Interviewer: The target is the protein component of ribonuclease P from Eubacteriales, part of the enzyme that trims precursor tRNA.

Its sequence is: MKPVTLKLNKEYKRAYYRGSYKAGPLLVTYMVKNNRRMIRYGITTGKKIGNAVKRNRSRRIIRAAFRQFLDDFSFSDFPEGLDFVFVAREKTPEAKSTDLYKAMRYQVSHLLSKQK

The starting minibinder is: MRPLSEEEAAEKARELRAEFERKARRGELTDSEFDELMNAGWEYENRARPGSPAARELRGLVPEVLEMYLQ

Predicted structure:
Amino acid sequence: MKPVTLKLNKEYKRAYYRGSYKAGPLLVTYMVKNNRRMIRYGITTGKKIGNAVKRNRSRRIIRAAFRQFLDDFSFSDFPEGLDFVFVAREKTPEAKSTDLYKAMRYQVSHLLSKQK
Amino acid sequence: MRPLSEEEAAEKARELRAEFERKARRGELTDSEFDELMNAGWEYENRARPGSPAARELRGLVPEVLEMYLQ
């Protein structure tokens, strides 16, 4: 299943402002209900991550991790829909993809447990 | 957590904004500084009266802190 991406800055800000979050060394995950009956996501990379190469690598590994998470996890318990924003941290571009996936899985599962 | 009075919540909001502005003068936020500011803001807002001026100030700080962290 191909996830839908967030398109507007206000959608990112809504996740930050109204959502819940879980931080770790490789990733910060924000989550908020969207009432669109779908799963959407966005990726944020700040300038402190490094040059364009590092920022692009961070986006690629986060995107891949989330696509894998969607293949491995059912959101049937959250039919109203969810928006996620994943924020890269300084170590994200150098992370092993398996470590990033594990971090994401832990953080998302933690946030979902707080919702229901 | 114990609810904050209106006066206590206003004081916490002013203190947190001052702390953010002090850190922001250095031109960046570390991962630790970002986490500290966001955790404090969330705690104080939850202890403030919903919709109060202090709760609105605390909530409004979130995008400013994030913008500084990302630049």
């Amino acid at each position: 299943m191909k996830p839908v991406t967030l398109k507007l800055n206000k959608e990112y800000k809504r996740a930050y402002y109204r959502g819940s979050y879980k931080a770790g060394p490789l990733l910060v995950t924000y989550m908020v209900k969207n009432n669109r009956r779908m799963i959407r996501y966005g990726i944020t990379t700040g300038k402190k991550i490094g040059n364009a190469v590092k920022r692009n690598r961070s986006r690629r590994i986060i995107r891949a991790a989330f696509r894998q998470f969607l293949d491995d996890f059912s959101f049937s318990d959250f039919p109203e829909g969810l928006d996620f924003v994943f924020v890269a941290r300084e170590k994200t571009p150098e992370a092993k993809s398996t470590d990033l996936y594990k971090a994401m899985r832990y953080q998302v599962s933690h946030l979902l447990s707080k919702q229901k | 957590m114990r609810p904050l009075s209106e006066e206590e919540a206003a004081e916490k909001a002013r203190e947190l904004r001052a702390e953010f502005e002090r850190k922001a003068r250095r031109g960046e936020l570390t991962d630790s500084e970002f986490d500290e500011l966001m955790n404090a803001g969330w705690e104080y807002e939850n202890r403030a009266r919903p919709g109060s001026p202090a709760a609105r100030e605390l909530r409004g700080l979130v995008p400013e802190v994030l913008e500084m962290y990302l630049q």

What is the site like?

Designer: It spans the target's aromatic stretch around Tyr16, Tyr17 and Tyr21, strand residues including Ala23, Val28 and Val87, and charged residues Lys47, Lys48, Arg89 and Glu90. All structures and outcomes here are model predictions, and experiments might show something different. The starting binder has no reliable placement.

Interviewer: Trial 1 makes D35W and Y69E, with R59V, in the binder's second and third helices. Are these replacements deleterious to binding?

Designer: Yes, they are predicted to be deleterious. Neither version docks convincingly, so contacts cannot explain the difference.

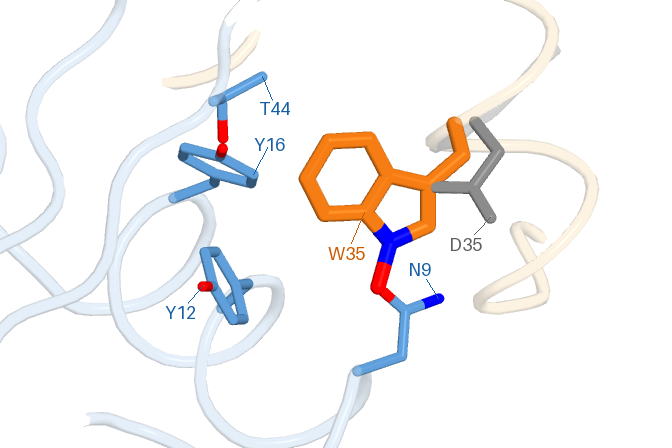
D35W near target Asn9, Tyr12, Tyr16 and Thr44, with the old binder overlaid on the new pose (old side chain gray, new orange, target residues blue). These views use one predicted model apiece and draw its polar contacts as dashes; the discussion ignores those that don't recur across predictions.

Interviewer: Does trial 2, with D31E, D35Q and E67M, improve on the start?

Designer: Yes, a large predicted improvement, with a defined pose. The binder's Glu31 forms a salt bridge and a backbone hydrogen bond with target Arg89, despite lying near the like-charged Glu90. Its Gln35 hydrogen-bonds to Arg89 and the target's Ala23 backbone, while its Met67 rests against target Tyr16. Longer polar side chains and a greasy methionine plausibly suit these spots, though none is tested alone. This becomes the best design so far, on which the next trial builds.

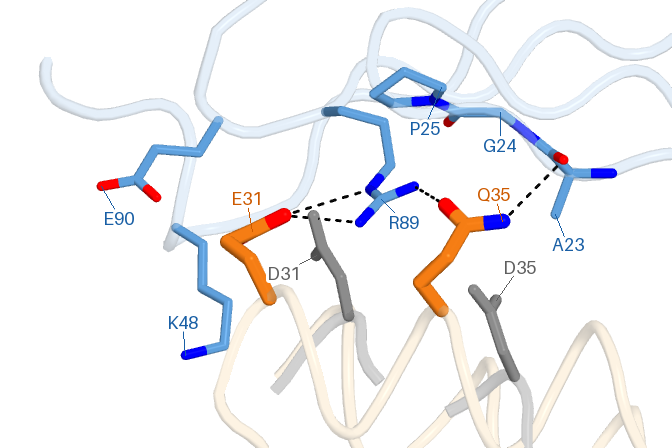
D31E and D35Q among target Ala23, Gly24, Arg89 and Glu90.

Interviewer: Do S5T, A9T and G41S in trial 3 strengthen the binder's hold?

Designer: No, predicted binding gets much weaker, and the pose becomes uncertain. The binder's Ser5 and Ala9 have no stable target contact and its Gly41 only grazes target Tyr21, so the contacts offer little explanation.

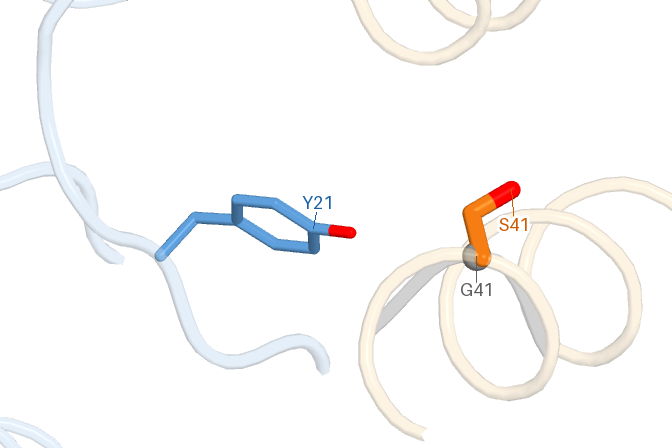
G41S beside target Tyr21, overlaid on the earlier pose.

Interviewer: Is trial 4, with F34Y, M67H and L70K, deleterious?

Designer: Yes, severely so in the model, which finds no reliable pose. Before the change, the binder's Phe34 lies against target Val28 and Arg89, its Met67 against Tyr16, and its Leu70 against Thr44 and Gly46. Each replacement adds polarity, which probably suits these packed positions poorly.

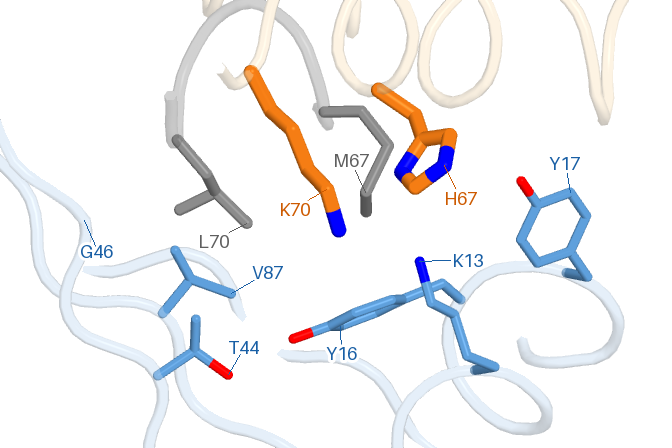
L70K and M67H near target Tyr16, Thr44 and Gly46, overlaid on the earlier pose.

Interviewer: Does trial 5, with E28Y, E31Q and V62L, represent an improvement?

Designer: No, a large predicted regression. The binder loses two salt bridges, from loop residue Glu28 to target Lys48 and from Glu31 to target Arg89. Its neutral Gln31 hydrogen-bonds to target Glu90 instead, and its Leu62 keeps valine's contact with target Tyr21. Losing charge pairs is a likely cost.

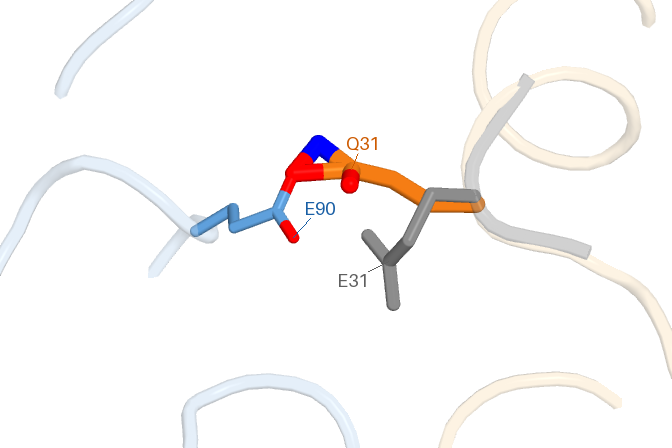
E31Q beside target Glu90, with the old binder overlaid on the new pose.

Interviewer: Do E28M, E31S and M38I in trial 6 strengthen binding?

Designer: No, it is expected to be far weaker. The same salt bridges go, with the binder's short Ser31 bonding to target Glu90 instead. Its branched Ile38 only brushes target Tyr21 and Ala23, where the longer methionine packs, and its Gln35 loses hold of Ala23.

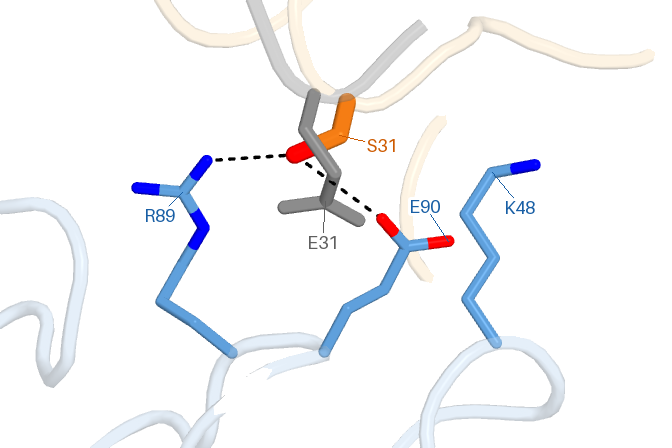
E31S near target Lys48, Arg89 and Glu90.

Interviewer: Is trial 7, with A9T, G41S and P63V, deleterious?

Designer: No, it is predicted to be advantageous. In the binder's third helix, Val63 touches both target Tyr16 and Tyr17, where proline reaches only Tyr17, and the binder's Arg59 gains packing against target Tyr21. Wider coverage of these rings may explain the gain, since the other two replacements add no contacts and also appear in trial 3. The binder's Glu28 loses its salt bridge, so that pair seems dispensable. All three replacements carry forward in the best design so far.

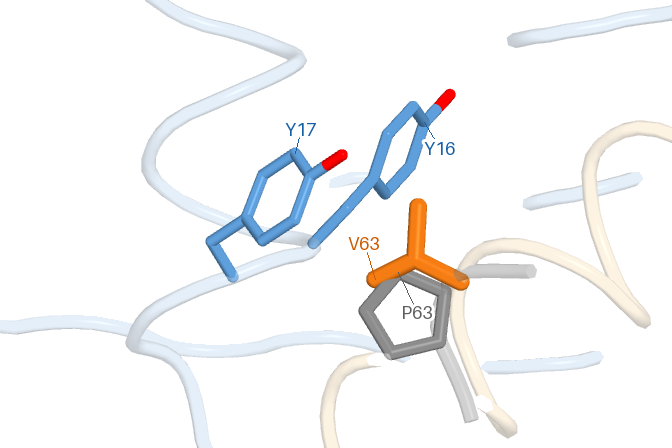
P63V beside target Tyr16 and Tyr17.

Interviewer: Does trial 8, with L29F, F34L and R59P, bring an improvement?

Designer: No, a steep predicted regression, with no dependable pose. The binder's Arg59 normally hydrogen-bonds to the target backbone at Tyr16, Tyr17 and Gly19. Proline cannot donate those bonds and may distort the helix. The other replacements could disturb the binder's Phe34 packing and the bond from its Leu29 backbone to target Lys48.

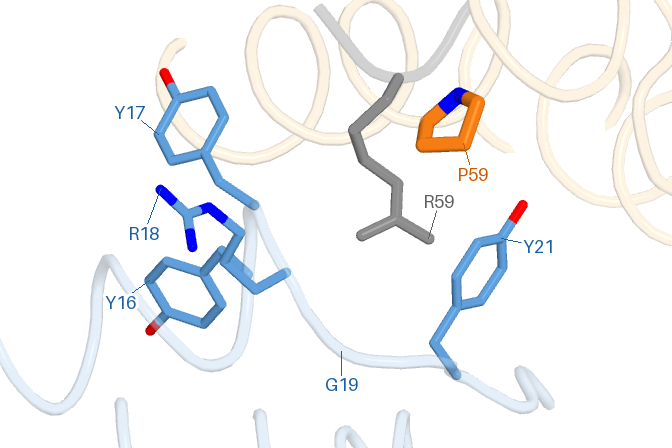
R59P near target Tyr16, Tyr17, Gly19 and Tyr21.

Interviewer: Do E45T, V62I and L70A in trial 9 tighten the hold?

Designer: No, modelled binding weakens. The binder's Thr45 gains packing on target Tyr21, but its Ile62 leaves that ring. Its Ala70 seems too small to replace leucine against target Thr44 and Gly46, and the backbone bond to target Lys47 goes. The binder shifts, breaking the Glu31 salt bridge.

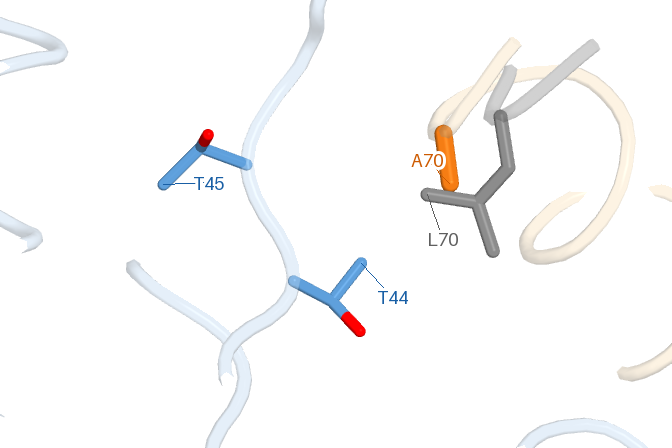
L70A near target Thr44 and Thr45, with the old binder overlaid on the new pose.

Interviewer: Are N39R, S41N and Q71M in trial 10 deleterious?

Designer: Yes, strongly, by prediction, and the placement becomes unreliable. The original residues only skim target Ala23, Tyr21 and Lys47, so contacts explain little. An added arginine might be unwelcome against such a basic target.

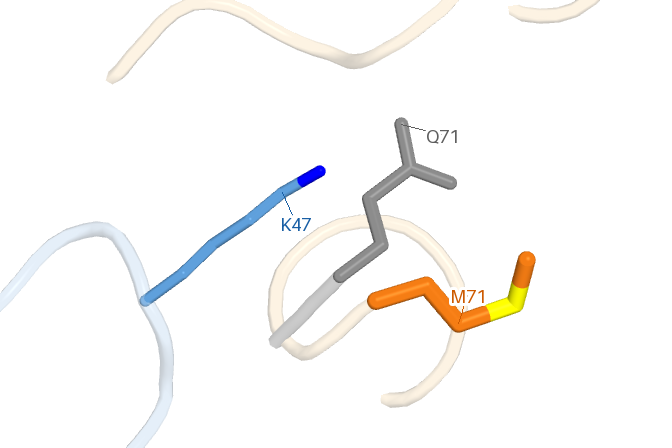
Q71M beside target Lys47.

Interviewer: Does trial 11, with V63M, Y69W and L70Q, improve binding?

Designer: No, a predicted regression. The binder's Tyr69 hydrogen-bonds to target Arg89 and the Glu90 backbone, and tryptophan lacks its hydroxyl. In a shifted pose, Trp69 takes over Leu70's place by target Thr44, Gly46 and Lys47. The binder's Gln70 bonds to target Tyr16, its Met63 leaves target Tyr17, and its Glu31 parts from Arg89. The new contacts apparently do not compensate.

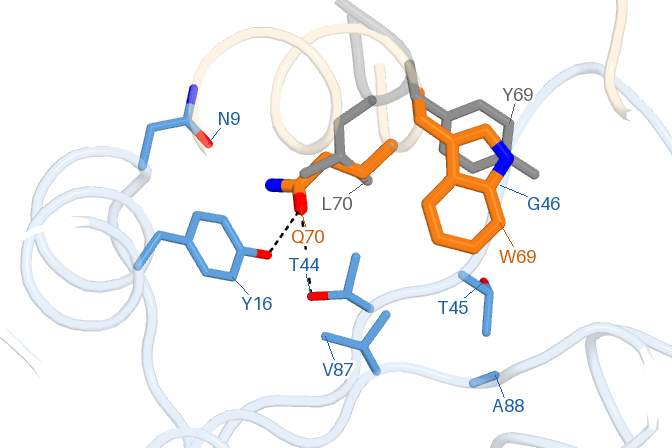
Y69W and L70Q near target Tyr16, Thr44, Gly46 and Val87, with the old binder overlaid on the new pose.

Interviewer: Do L66M, Y69F and L70I in trial 12 strengthen binding?

Designer: No, it is computed to be much weaker, conservative as they look. The binder's Phe69, lacking the hydroxyl, moves to target Gly46 and Lys47. Its Ile70 moves to target Tyr12 and Tyr16, its Met66 loses leucine's contact with target Tyr30, and the Glu31 salt bridge breaks. Hydrophobicity alone seems insufficient here.

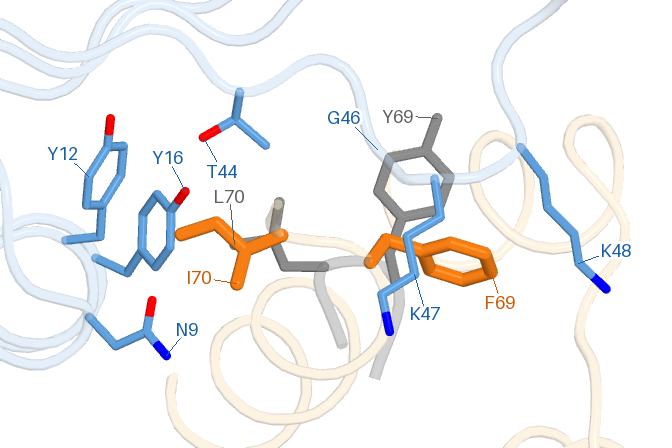
L70I and Y69F near target Tyr12, Tyr16, Gly46 and Lys47, with the old binder overlaid on the new pose.

Interviewer: Is trial 13, with E31Q, F34D and Y69V, deleterious?

Designer: Yes, the predicted loss is large. The binder shifts, and its Asp34 pairs with target Lys48, but the aromatic packing on target Val28 is gone. Its Gln31 also turns to Lys48, and its Val69 touches only target Gly46. All three positions abandon target Arg89, which probably outweighs the new salt bridge.

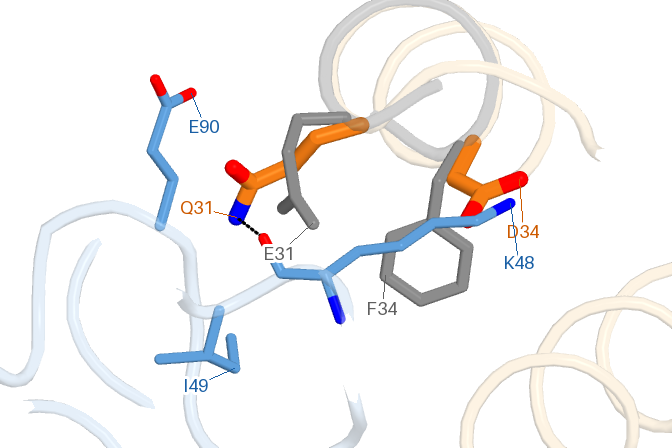
E31Q and F34D near target Lys48, Ile49 and Glu90, with the old binder overlaid on the new pose.

Interviewer: Does trial 14, with N39D, R49E and G60R, represent an improvement?

Designer: Yes, a predicted improvement, though the contacts do not explain it. The binder's Asp39 grazes target Ala23 just as asparagine does, while its Glu49 and Arg60 make no lasting target contact. A more negative overall charge may suit this basic target. All three join the best design so far.

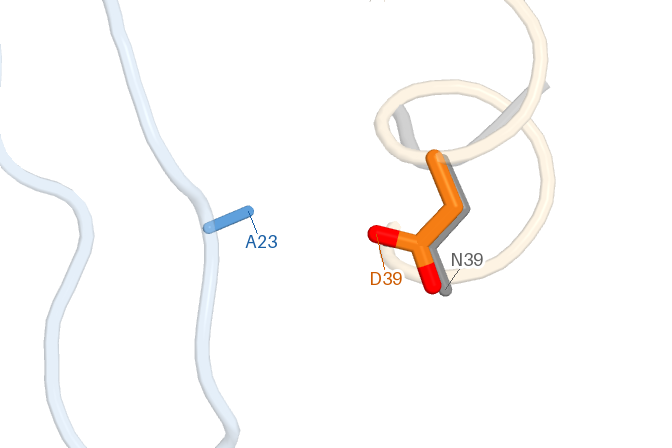
N39D beside target Ala23.

Interviewer: Do E31D, F34T and Y69F in trial 15 strengthen the hold?

Designer: No, predicted binding falls sharply. The binder's shorter Asp31 loses target Arg89, its Thr34 has no steady partner, and its Phe69 moves to target Lys47. In the shifted pose, the binder's Asp39 pairs with Arg89, apparently a poor substitute.

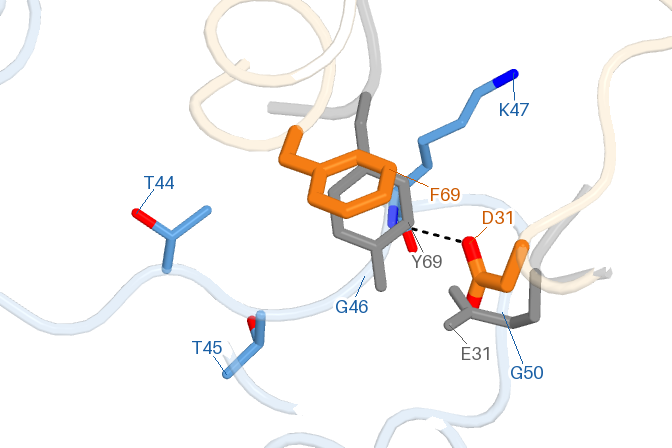
Y69F and E31D near target Gly46, Lys47 and Gly50, with the old binder overlaid on the new pose.

Interviewer: Are E31D, D39H and R59K in trial 16 deleterious?

Designer: Yes, heavily so in the prediction, with no settled pose. Lysine keeps the charge of the binder's Arg59 but lacks its broad guanidinium group, which may be needed to span the target backbone. Shortening the binder's Glu31 and removing its Asp39 charge could also contribute.

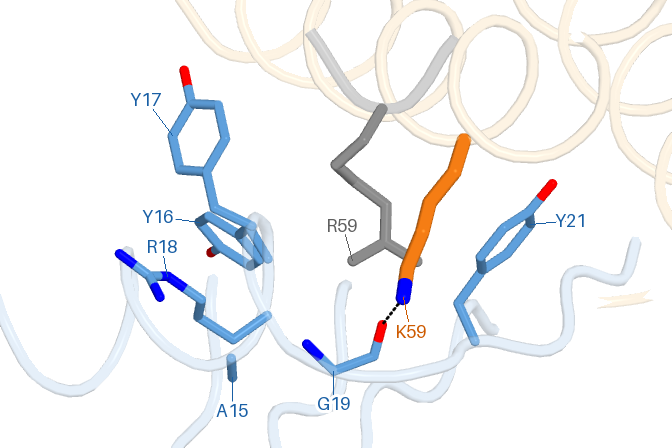
R59K near target Tyr16, Tyr17, Gly19 and Tyr21.

Interviewer: Does trial 17, with E28F, E45F and R59M, improve binding?

Designer: No, a major predicted regression, and the docking is uncertain. Methionine could mimic arginine's packing on the target tyrosines, but not its hydrogen bonds. The phenylalanines also remove two binder acids that lightly touch target Lys48 and Tyr21.

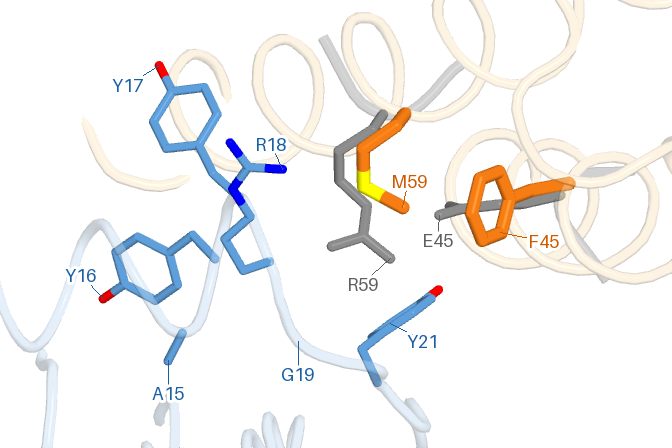
R59M and E45F near target Tyr16, Tyr17, Gly19 and Tyr21.

Interviewer: Do E28W, Q35H and V62I in trial 18 strengthen binding?

Designer: No, it is modelled as far weaker, without a trustworthy pose. A rigid histidine may fail to link target Ala23 and Arg89 as glutamine does. Extra bulk beside target Lys48 and Tyr21 could also interfere.

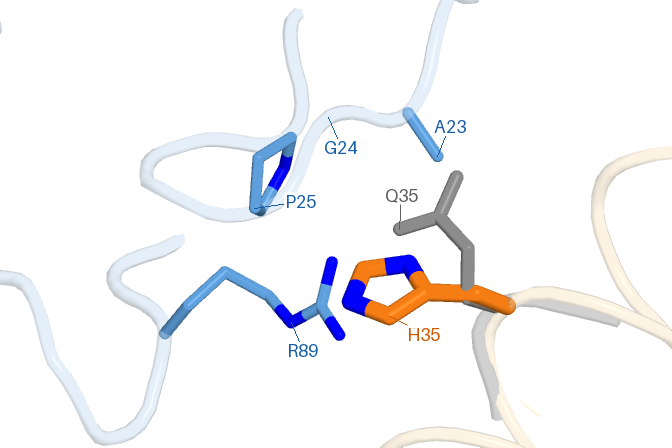
Q35H near target Ala23, Gly24 and Arg89, overlaid on the earlier pose.

Interviewer: Is trial 19, with E31D, Q35V and E64D, deleterious?

Designer: Yes, very much so by prediction. The binder's Asp31 keeps the salt bridge to target Arg89 but loses the backbone bond. Its Val35 cannot make glutamine's hydrogen bonds, its Met38 slips off target Ala23, and position 64 stays out of contact. The salt bridge alone seems not to be enough.

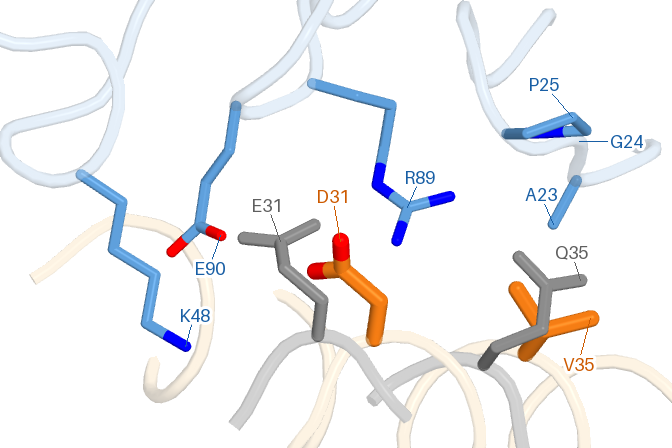
E31D and Q35V near target Ala23, Gly24, Arg89 and Glu90.

Interviewer: Which design ranks best overall?

Designer: The one from trial 14, which also carries the replacements of trials 2 and 7. It is predicted to bind far better than the start, with a confidently modelled interface.

Its sequence is: MRPLSEEETAEKARELRAEFERKARRGELTESEFQELMDASWEYENRAEPGSPAARELRRLVVEVLMMYLQ

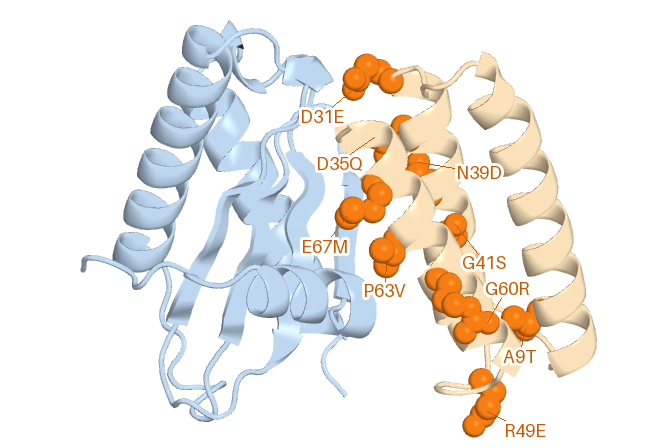
The whole final complex, with the target pale blue, the binder pale orange and side chains that differ from the start as orange spheres.

Interviewer: What does this target want from a binder?

Designer: The predictions favor gripping two neighboring patches. Around target Arg89, the binder offers a long acid at 31, an aromatic ring at 34, an amide at 35 and tyrosine with its hydroxyl at 69. At the target's tyrosines, they favor the binder's Arg59 for backbone hydrogen bonds, with hydrophobic packing from its Met38, Trp42, Val62, Val63, Leu66 and Met67. The binder's Leu70 and Leu29 secure the edge through backbone bonds to target Lys47 and Lys48.

The predictions disfavor shortening or neutralizing the binder's Glu31, replacing its Gln35, Arg59 or Tyr69, and putting small or polar side chains at 34 and 70. Since replacements come in groups, each preference is an inference, but new contacts gained by shifting the pose consistently fail to make up for those lost.